A tyrosine, with a broad ring for packing and a hydroxyl for hydrogen bonding, stands on a helix at this site of the target, a protein adenylyltransferase. Around it lie a methionine, a second tyrosine and a mix of acidic and basic residues. The binder is a 90-residue miniprotein that meets them with two helices.

Target sequence: MIYFGGETMQKNNVNKELLIDFFKTNKEYFQKEFHIKEIGIFGSYARGEEKPGSDIDLLVEFDESIQDIYDVKMKLKEILKEKFGKETDIARKKYLKQRVKDKILKDTIYV

Starting binder sequence: GEEELRELEEERDRVADVVQAIDRQLAGVYKIEKKLRRIIRNGEPGAEEAKELLKIYEGRREALKAKGRAYKKKYDVVEKKIEEARRALQ

Predicted complex (target, then binder):
């Protein structure tokens, strides 16, 4: 069970450690309910360079059997917006060009 | 040979671009649907127009989902051809 209790103060102090802890604590939930095989954090948060307006950048691998992942992606973005007050950009690992994938993977912290 | 593989990789990249564009279009449609649902739920001015517009956007969402499924299948076909072409060059 995921506890989404509203701690609005946490939305202003989001960093990679908080994000990693959140995804690790809720790993089974995201695997079961969101059909996620793998989640990584990349971009400014992974590098520790985030600013107050920075979006959360996630690299996600979904179960191949899911065909209509749109609703799942939007629910994930809503959860993160509600929990952390941040917009989320979800990159799908499968559809990345190899050059872009190699670059992103260097920064990615998997949970 | 090598020219065929390069052409396949370019096709895969074009298909992936379409998939990603569809994903972005779906995100936009969802955002509009959410706004319309809020207007309806709260009884704001324009709620009846919002109900009609919501039906239009729901239709667009379903059409985009179907297009997305088609392009995802195309991506998988091209990727299989790339794997076969690479194996043949070894």
């Amino acid at each position: 069970m995921i506890y989404f209790g509203g701690e609005t103060m946490q939305k202003n102090n989001v960093n990679k450690e908080l994000l990693i802890d959140f995804f690790k604590t809720n790993k089974e939930y995201f695997q079961k309910e969101f059909h996620i095989k793998e989640i990584g954090i990349f971009g400014s948060y992974a590098r520790g360079e985030e600013k107050p307006g920075s979006d959360i950048d996630l690299l996600v691998e979904f179960d191949e059997s899911i065909q209509d992942i749109y609703d799942v992606k939007m629910k994930l973005k809503e959860i993160l917006k509600e929990k952390f007050g941040k917009e989320t950009d979800i990159a799908r690992k499968k559809y990345l060009k190899q050059r872009v994938k190699d670059k992103i993977l260097k920064d990615t912290i998997y949970v | 040979g090598e020219e065929e593989l390069r052409e396949l990789e370019e096709e895969r990249d074009r298909v992936a671009d379409v998939v990603q564009a569809i994903d972005r279009q779906l995100a936009g449609v969802y955002k509009i649907e959410k706004k319309l649902r809020r207007i309806i739920r709260n009884g704001e001015p324009g709620a009846e127009e919002a109900k009609e517009l919501l039906k239009i956007y729901e239709g667009r969402r379903e059409a985009l989902k179907a297009k997305g499924r088609a392009y995802k299948k195309k991506y998988d076909v091209v990727e299989k051809k790339i794997e076969e072409a690479r194996r043949a060059l070894q």

The helical tyrosine is the target's Y70, and the second is Y95. Every structure and outcome here comes from computation, and no affinity is measured. Each variant is built on the running best, initially the starting design, and compared with it. Substitutions always refer to the binder.

## Variant 1: L26G and V29E

On helix 1, the binder's L26 rests against target Y70 and hydrogen bonds to it through the backbone, while V29 has no lasting partner. The pair is predicted to be harmless, with no real gain, and is not kept. G26 only grazes Y70 and E29 stays clear of the target, which suggests that the leucine side chain is dispensable.

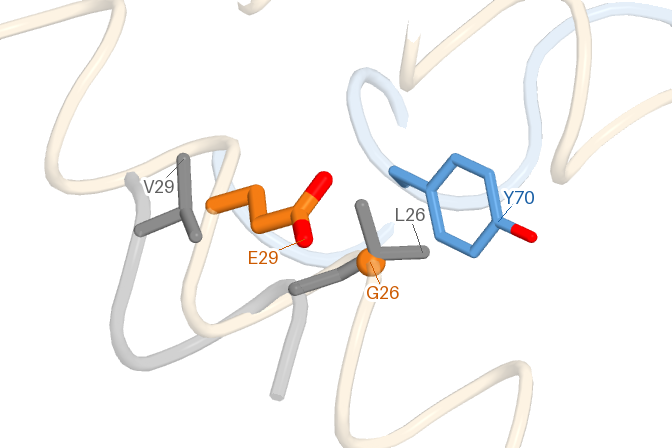
L26G and V29E near target Y70, with old side chains in gray, new ones in orange and target residues in blue. Dashes in these pictures mark polar contacts in a single prediction; some don't hold up in repeat predictions, and the text doesn't count them.

## Variant 2: A16D and Y75F

A16 on helix 1 touches target Y95. Y75 on helix 2 lies against target K94 and Y95 and hydrogen bonds to the K94 backbone. Changing both is predicted to be harmful, and the variant is dropped. No reliable binding mode emerges. A carboxylate beside an aromatic ring could be costly, as could losing the tyrosine hydroxyl, but the effects cannot be separated.

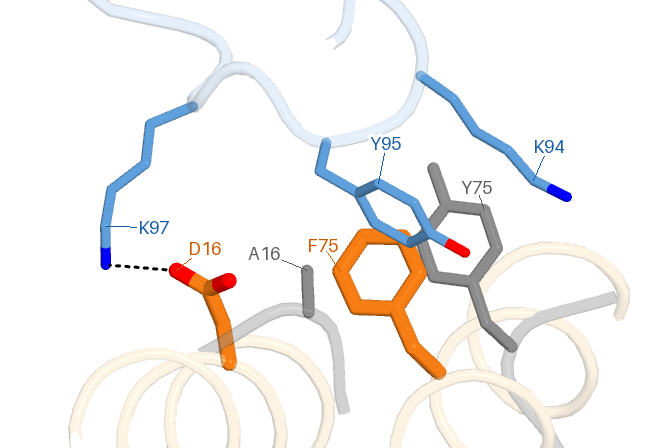
A16D and Y75F with target K94, Y95 and K97.

## Variant 3: Y30V and K34V

Y30 on helix 1 covers target M74 and hydrogen bonds to E78; K34, a turn along, makes no consistent contact. The two valines are predicted to be harmful and are discarded. The binder's placement becomes uncertain. Valine lacks the reach and polar tip of tyrosine and is a poor helix former, so either substitution might contribute.

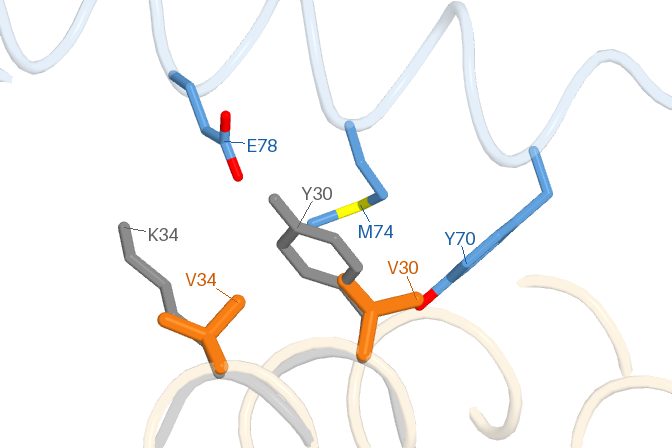
Y30V and K34V, overlaid on the earlier design's pose, with target Y70, M74 and E78.

## Variant 4: L26E and A27V

L26 lies against target Y70, which the neighboring A27 just brushes. This combination is predicted to be harmful, so the running best stands. The model cannot settle on a complex. Glutamate may be unwelcome near the target's acidic D71, or the branched valine may crowd the surface.

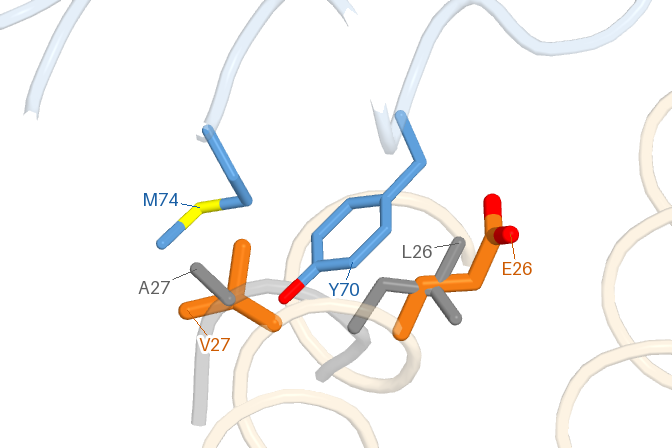
L26E and A27V beside target Y70 and M74.

## Variant 5: Y75H

Histidine replaces the binder tyrosine that contacts target K94 and Y95 and bonds to the K94 backbone. The swap is predicted to be neutral and is not adopted. H75 still touches both residues, without the hydrogen bond. Binder A27 and K72 gain contact with target M74 and Y95 respectively, while D13 leaves target K97. A smaller ring appears sufficient here.

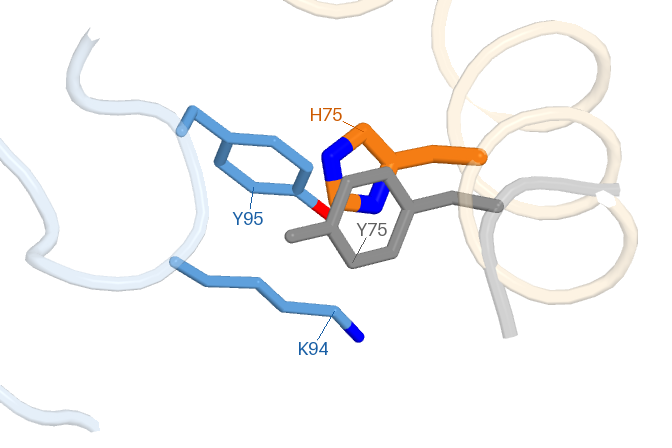
Y75H next to target K94 and Y95.

## Variant 6: A16G

This substitution removes the methyl group with which A16 meets target Y95. It is predicted to be harmless, though no improvement, and alanine stays. G16 has no persistent contact, and the salt bridge from binder R69 to target D68 also disappears. Neither interaction seems essential.

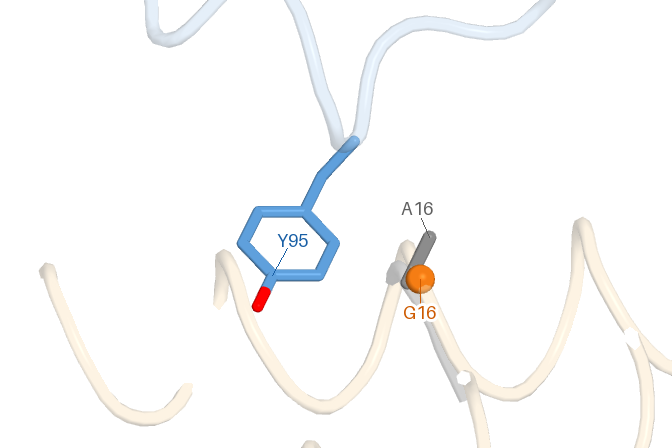
A16G near target Y95.

## Variant 7: V19K and V29T

V19 on helix 1 sits against target Y95, whereas V29 does not engage the target. Together the substitutions are predicted to be very harmful, and neither is retained. There is no trustworthy pose to inspect. The lysine is the likelier cause, since it replaces a hydrophobic contact with a positive charge near target K73 and R92, but it is not tested alone.

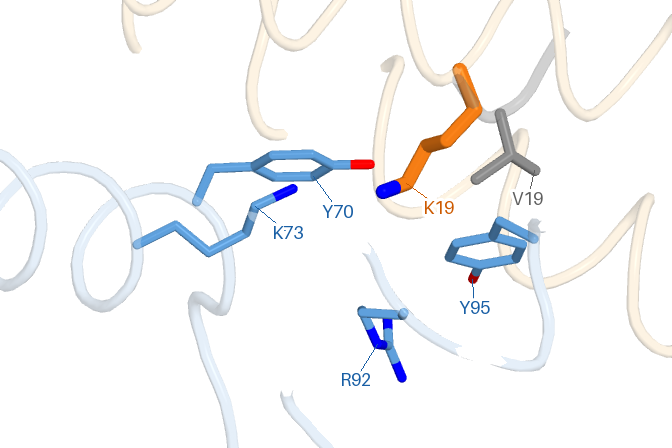
V19K among target Y70, K73, R92 and Y95.

## Variant 8: E33V

E33 on helix 1 has no regular partner on the target. Valine there is predicted to be inconsequential, and the running best is unchanged. V33 also stays out of the interface. Binder K34 gains a salt bridge to target E78, and binder K72 reaches Y70 and Y95, yet these additions bring no overall benefit.

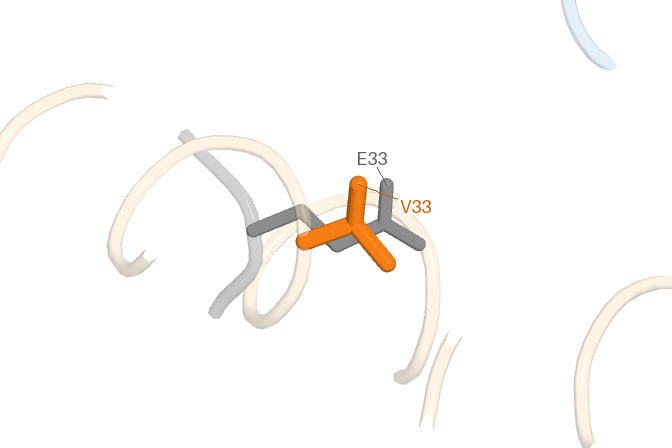
E33V, with no target residue close enough to be drawn.

## Variant 9: L26I and R69K

L26 contacts target Y70, and R69 on helix 2 forms a salt bridge with target D68. These conservative substitutions are predicted to be harmful and are set aside. The complex is no longer modelled with confidence. The earlier contacts do not explain this, since variants 1 and 6 tolerate losing the leucine and the salt bridge, respectively.

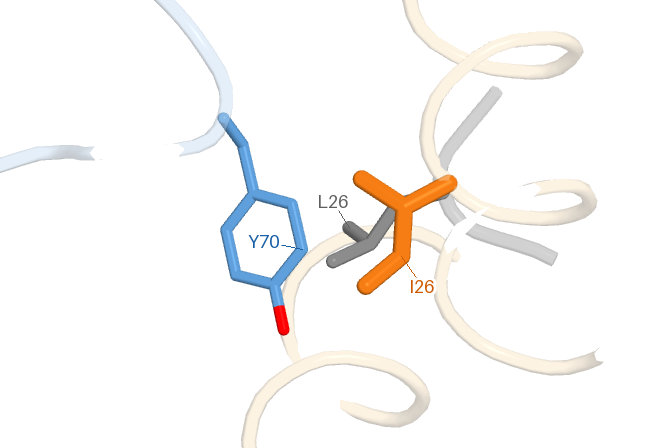
L26I beside target Y70.

## Variant 10: D17E and Q20K

On helix 1, D17 pairs with target K97, and Q20 hydrogen bonds to the backbone of target Y95. The double substitution is predicted to be harmful and goes no further. No dependable arrangement is found. Lysine adds positive charge near the target's K97, and the longer glutamate may fit the salt bridge less well; either could be responsible.

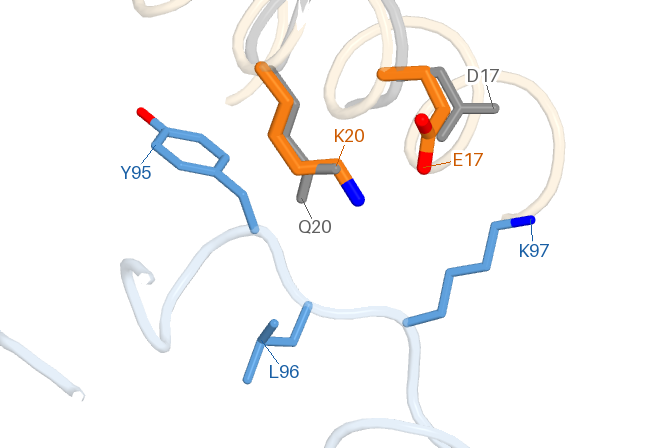
D17E and Q20K with target Y95, L96 and K97.

## Variant 11: I22L and K72M

I22 on helix 1 makes no sustained contact, while K72 on helix 2 holds its positive charge close to target R92. The pair is predicted to be helpful and becomes the running best. L22 remains away from the target, but M72 nestles against both Y70 and Y95. Binder Y30 gains a hydrogen bond to target D71, while the binder's D13 contact with K97 and its R69 bridge to D68 lapse. Trading repulsion for hydrophobic packing is a plausible explanation, although leucine may also help by stabilizing its helix.

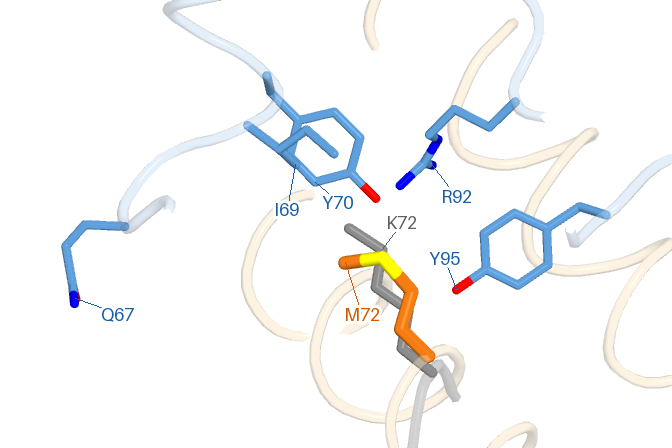
K72M with target Q67, I69, Y70, R92 and Y95.

## Variant 12: Y30L and Y75R

Binder Y30 now touches target Y70 and M74 and hydrogen bonds to D71, while Y75 still holds target K94 and Y95. Replacing both rings is predicted to be strongly harmful, and the tyrosines stay. The binder has no well-defined position. Leucine cannot make a side-chain hydrogen bond, and arginine brings positive charge toward target R92 and K94, so both may share the cost.

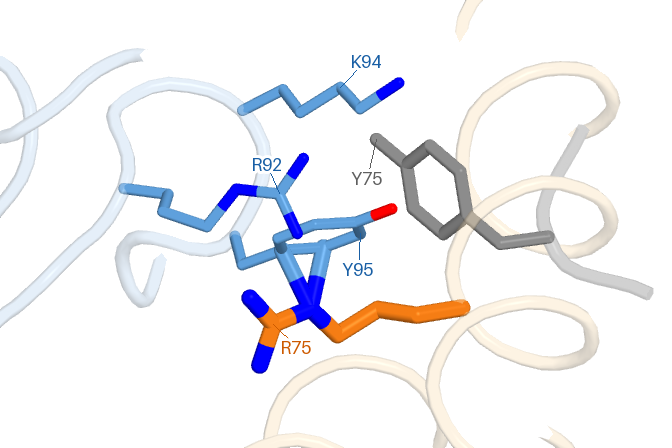
Y75R near target R92, K94 and Y95.

## Variant 13: D23Y

D23 on helix 1 forms salt bridges with target K73 and R92. Tyrosine in its place is predicted to be harmless but brings no advantage, so it is not kept. Y23 spreads across target Y70, K73, M74 and K77 and hydrogen bonds to the I90 backbone. Binder A27 and K34 engage target M74 and E78 respectively, while Q20 loses its packing against Y95. The added surface seems roughly to offset the lost charge pairing.

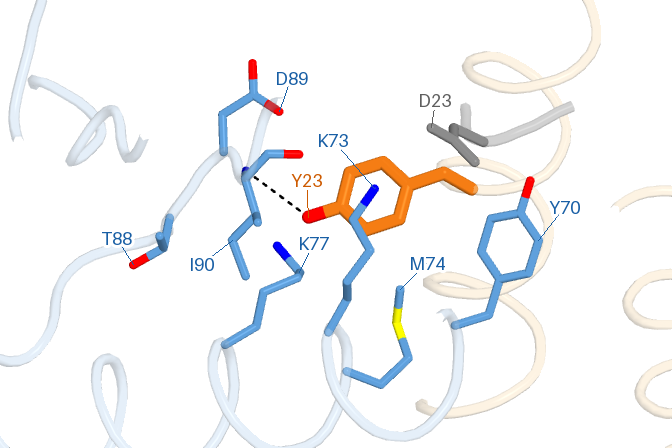
D23Y with target Y70, K73, M74, K77 and I90.

## Variant 14: K65L and Y75W

K65 on helix 2 bridges to target D68 and D71 and leans on Y70; Y75 contacts target K94 and Y95 and bonds to the K94 backbone. The variant is predicted to be harmful and is dropped. L65 and W75 retain the packing but lose the salt bridges and hydrogen bond. Binder M72 also slips off target Y70, and new contacts from D13, D23 and K34 do not compensate. Since variant 5 tolerates losing the hydrogen bond, the missing lysine charge or the bulk of tryptophan is the more likely problem.

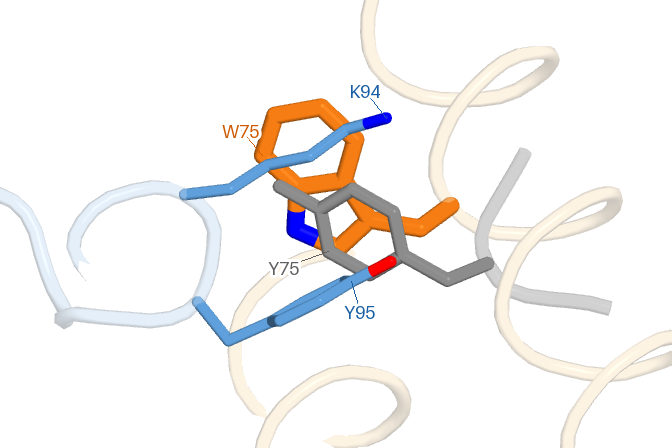
Y75W against target K94 and Y95.

## Variant 15: Q20I and Y75H

Binder Q20 touches target Y95 and hydrogen bonds to its backbone, and Y75 keeps its contacts with K94 and Y95. This pair is predicted to be helpful, and both substitutions enter the running best. I20 lies against Y95 without the hydrogen bond, while H75 preserves the tyrosine's contacts, including the backbone bond. Binder Y30 adds packing against target D71, and D23 loses its bridge to R92. Y75H alone is neutral in variant 5, which points toward hydrophobic packing by isoleucine, but the background differs and the two may cooperate.

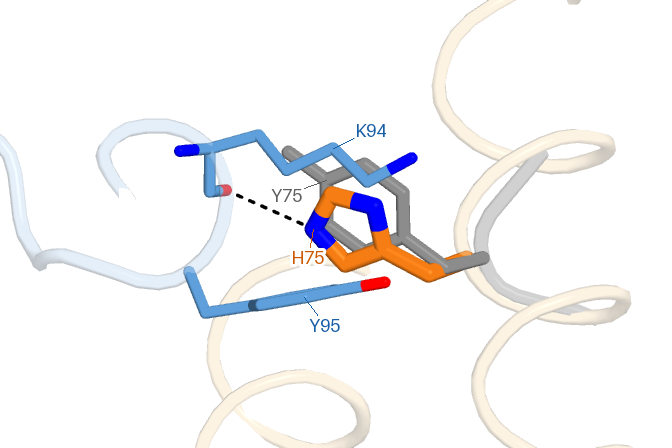
Y75H alongside target K94 and Y95.

## Variant 16: Y30H

Binder Y30 contacts target Y70, D71 and M74, with a hydrogen bond to D71. Histidine here is predicted to be neutral, leaving the running best as it is. H30 keeps M74 and hydrogen bonds to E78 instead, while binder M72 picks up target I69. A polar ring able to reach one of these acids appears to be enough.

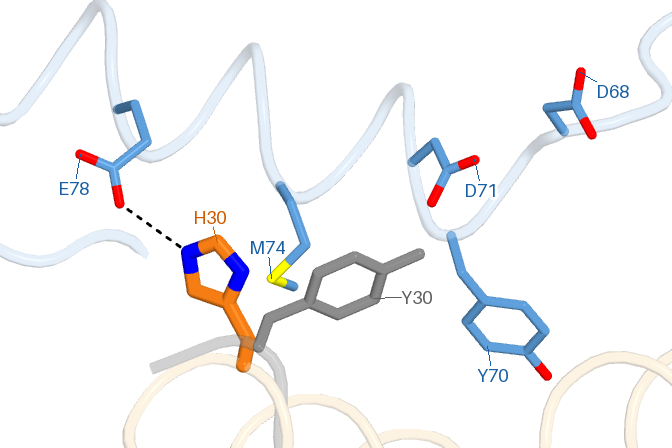
Y30H with target D68, Y70, D71, M74 and E78.

## Variant 17: L26Q

Glutamine replaces the binder leucine resting on target Y70. The substitution is predicted to be helpful and joins the running best. Q26 still lies against Y70, which binder D23 now also touches, and A27 meets target M74. Binder Y30 turns from Y70 and D71 to hydrogen bond with E78. An unbranched, neutral side chain may let helix 1 settle more favorably, though the contacts do not fully explain the gain.

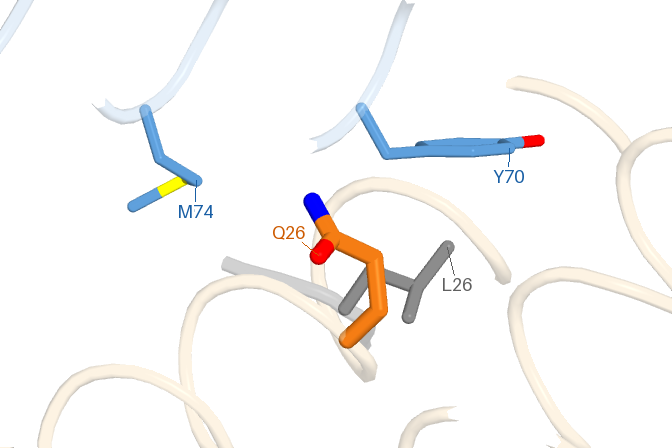
L26Q with target Y70 and M74.

## Variant 18: Y30F and K65D

Binder Y30 lies against target M74 and E78 and hydrogen bonds to the latter, while K65 pairs with D68 and D71 and touches Y70. These substitutions are predicted to be severely harmful and are not carried forward. F30 and D65 keep the packing but lose the polar bonds. Binder K34 loses its bridge to E78 and D23 leaves Y70, though R69 finds the backbone of target Q67. Aspartate facing an acidic patch probably causes repulsion, and the missing hydroxyl may add to the damage.

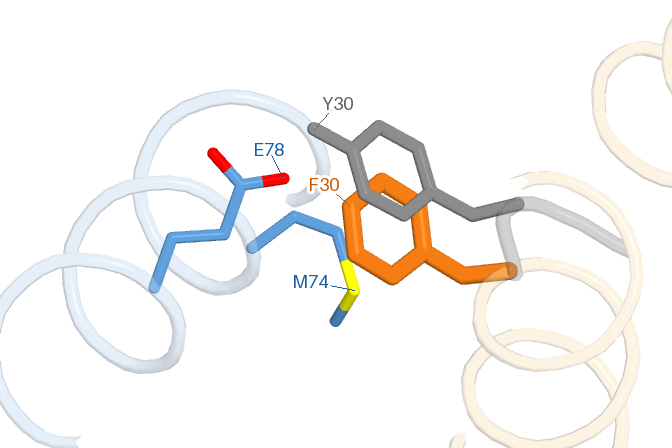
Y30F beside target M74 and E78.

## What the target wants

The overall best is variant 17, carrying Q20I, I22L, L26Q, K72M and Y75H. Its interface is modelled confidently and is predicted to be far better than the starting one.

Final binder sequence: GEEELRELEEERDRVADVVIALDRQQAGVYKIEKKLRRIIRNGEPGAEEAKELLKIYEGRREALKAKGRAYMKKHDVVEKKIEEARRALQ

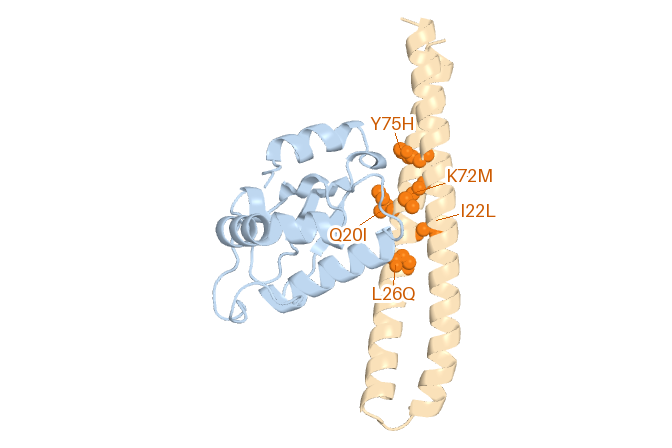
The final complex, with the target in pale blue, the binder in pale orange and the side chains that differ from the start as orange spheres.

The predictions favor uncharged packing around the target's tyrosines. Binder V19 and I20 lie against Y95, M72 spans Y95 and Y70, and Q26 offers Y70 a neutral, flexible side chain. Rings capable of hydrogen bonding suit the flanks: tyrosine or histidine at 30, toward target M74 and E78, and at 75, toward K94 and Y95.

Complementary charges surround this core in the final model. Binder K65 and R61 meet the acidic patch of target D68 and D71, and K34 meets E78. Binder D17, D23 and D76 pair with target K97, K73 and K94 respectively, although position 23 also accepts tyrosine. Positions 16 and 33 tolerate glycine and valine without benefit.

The predictions disfavor designs with positive charge at 19, 20, 72 or 75, near the target's basic residues, and those with acids at 16, 26 or 65. They also disfavor designs that lose the lysine at 65 or the polar ring at 30. These warnings come from paired substitutions, so they are less certain for any one position than for the combinations tried.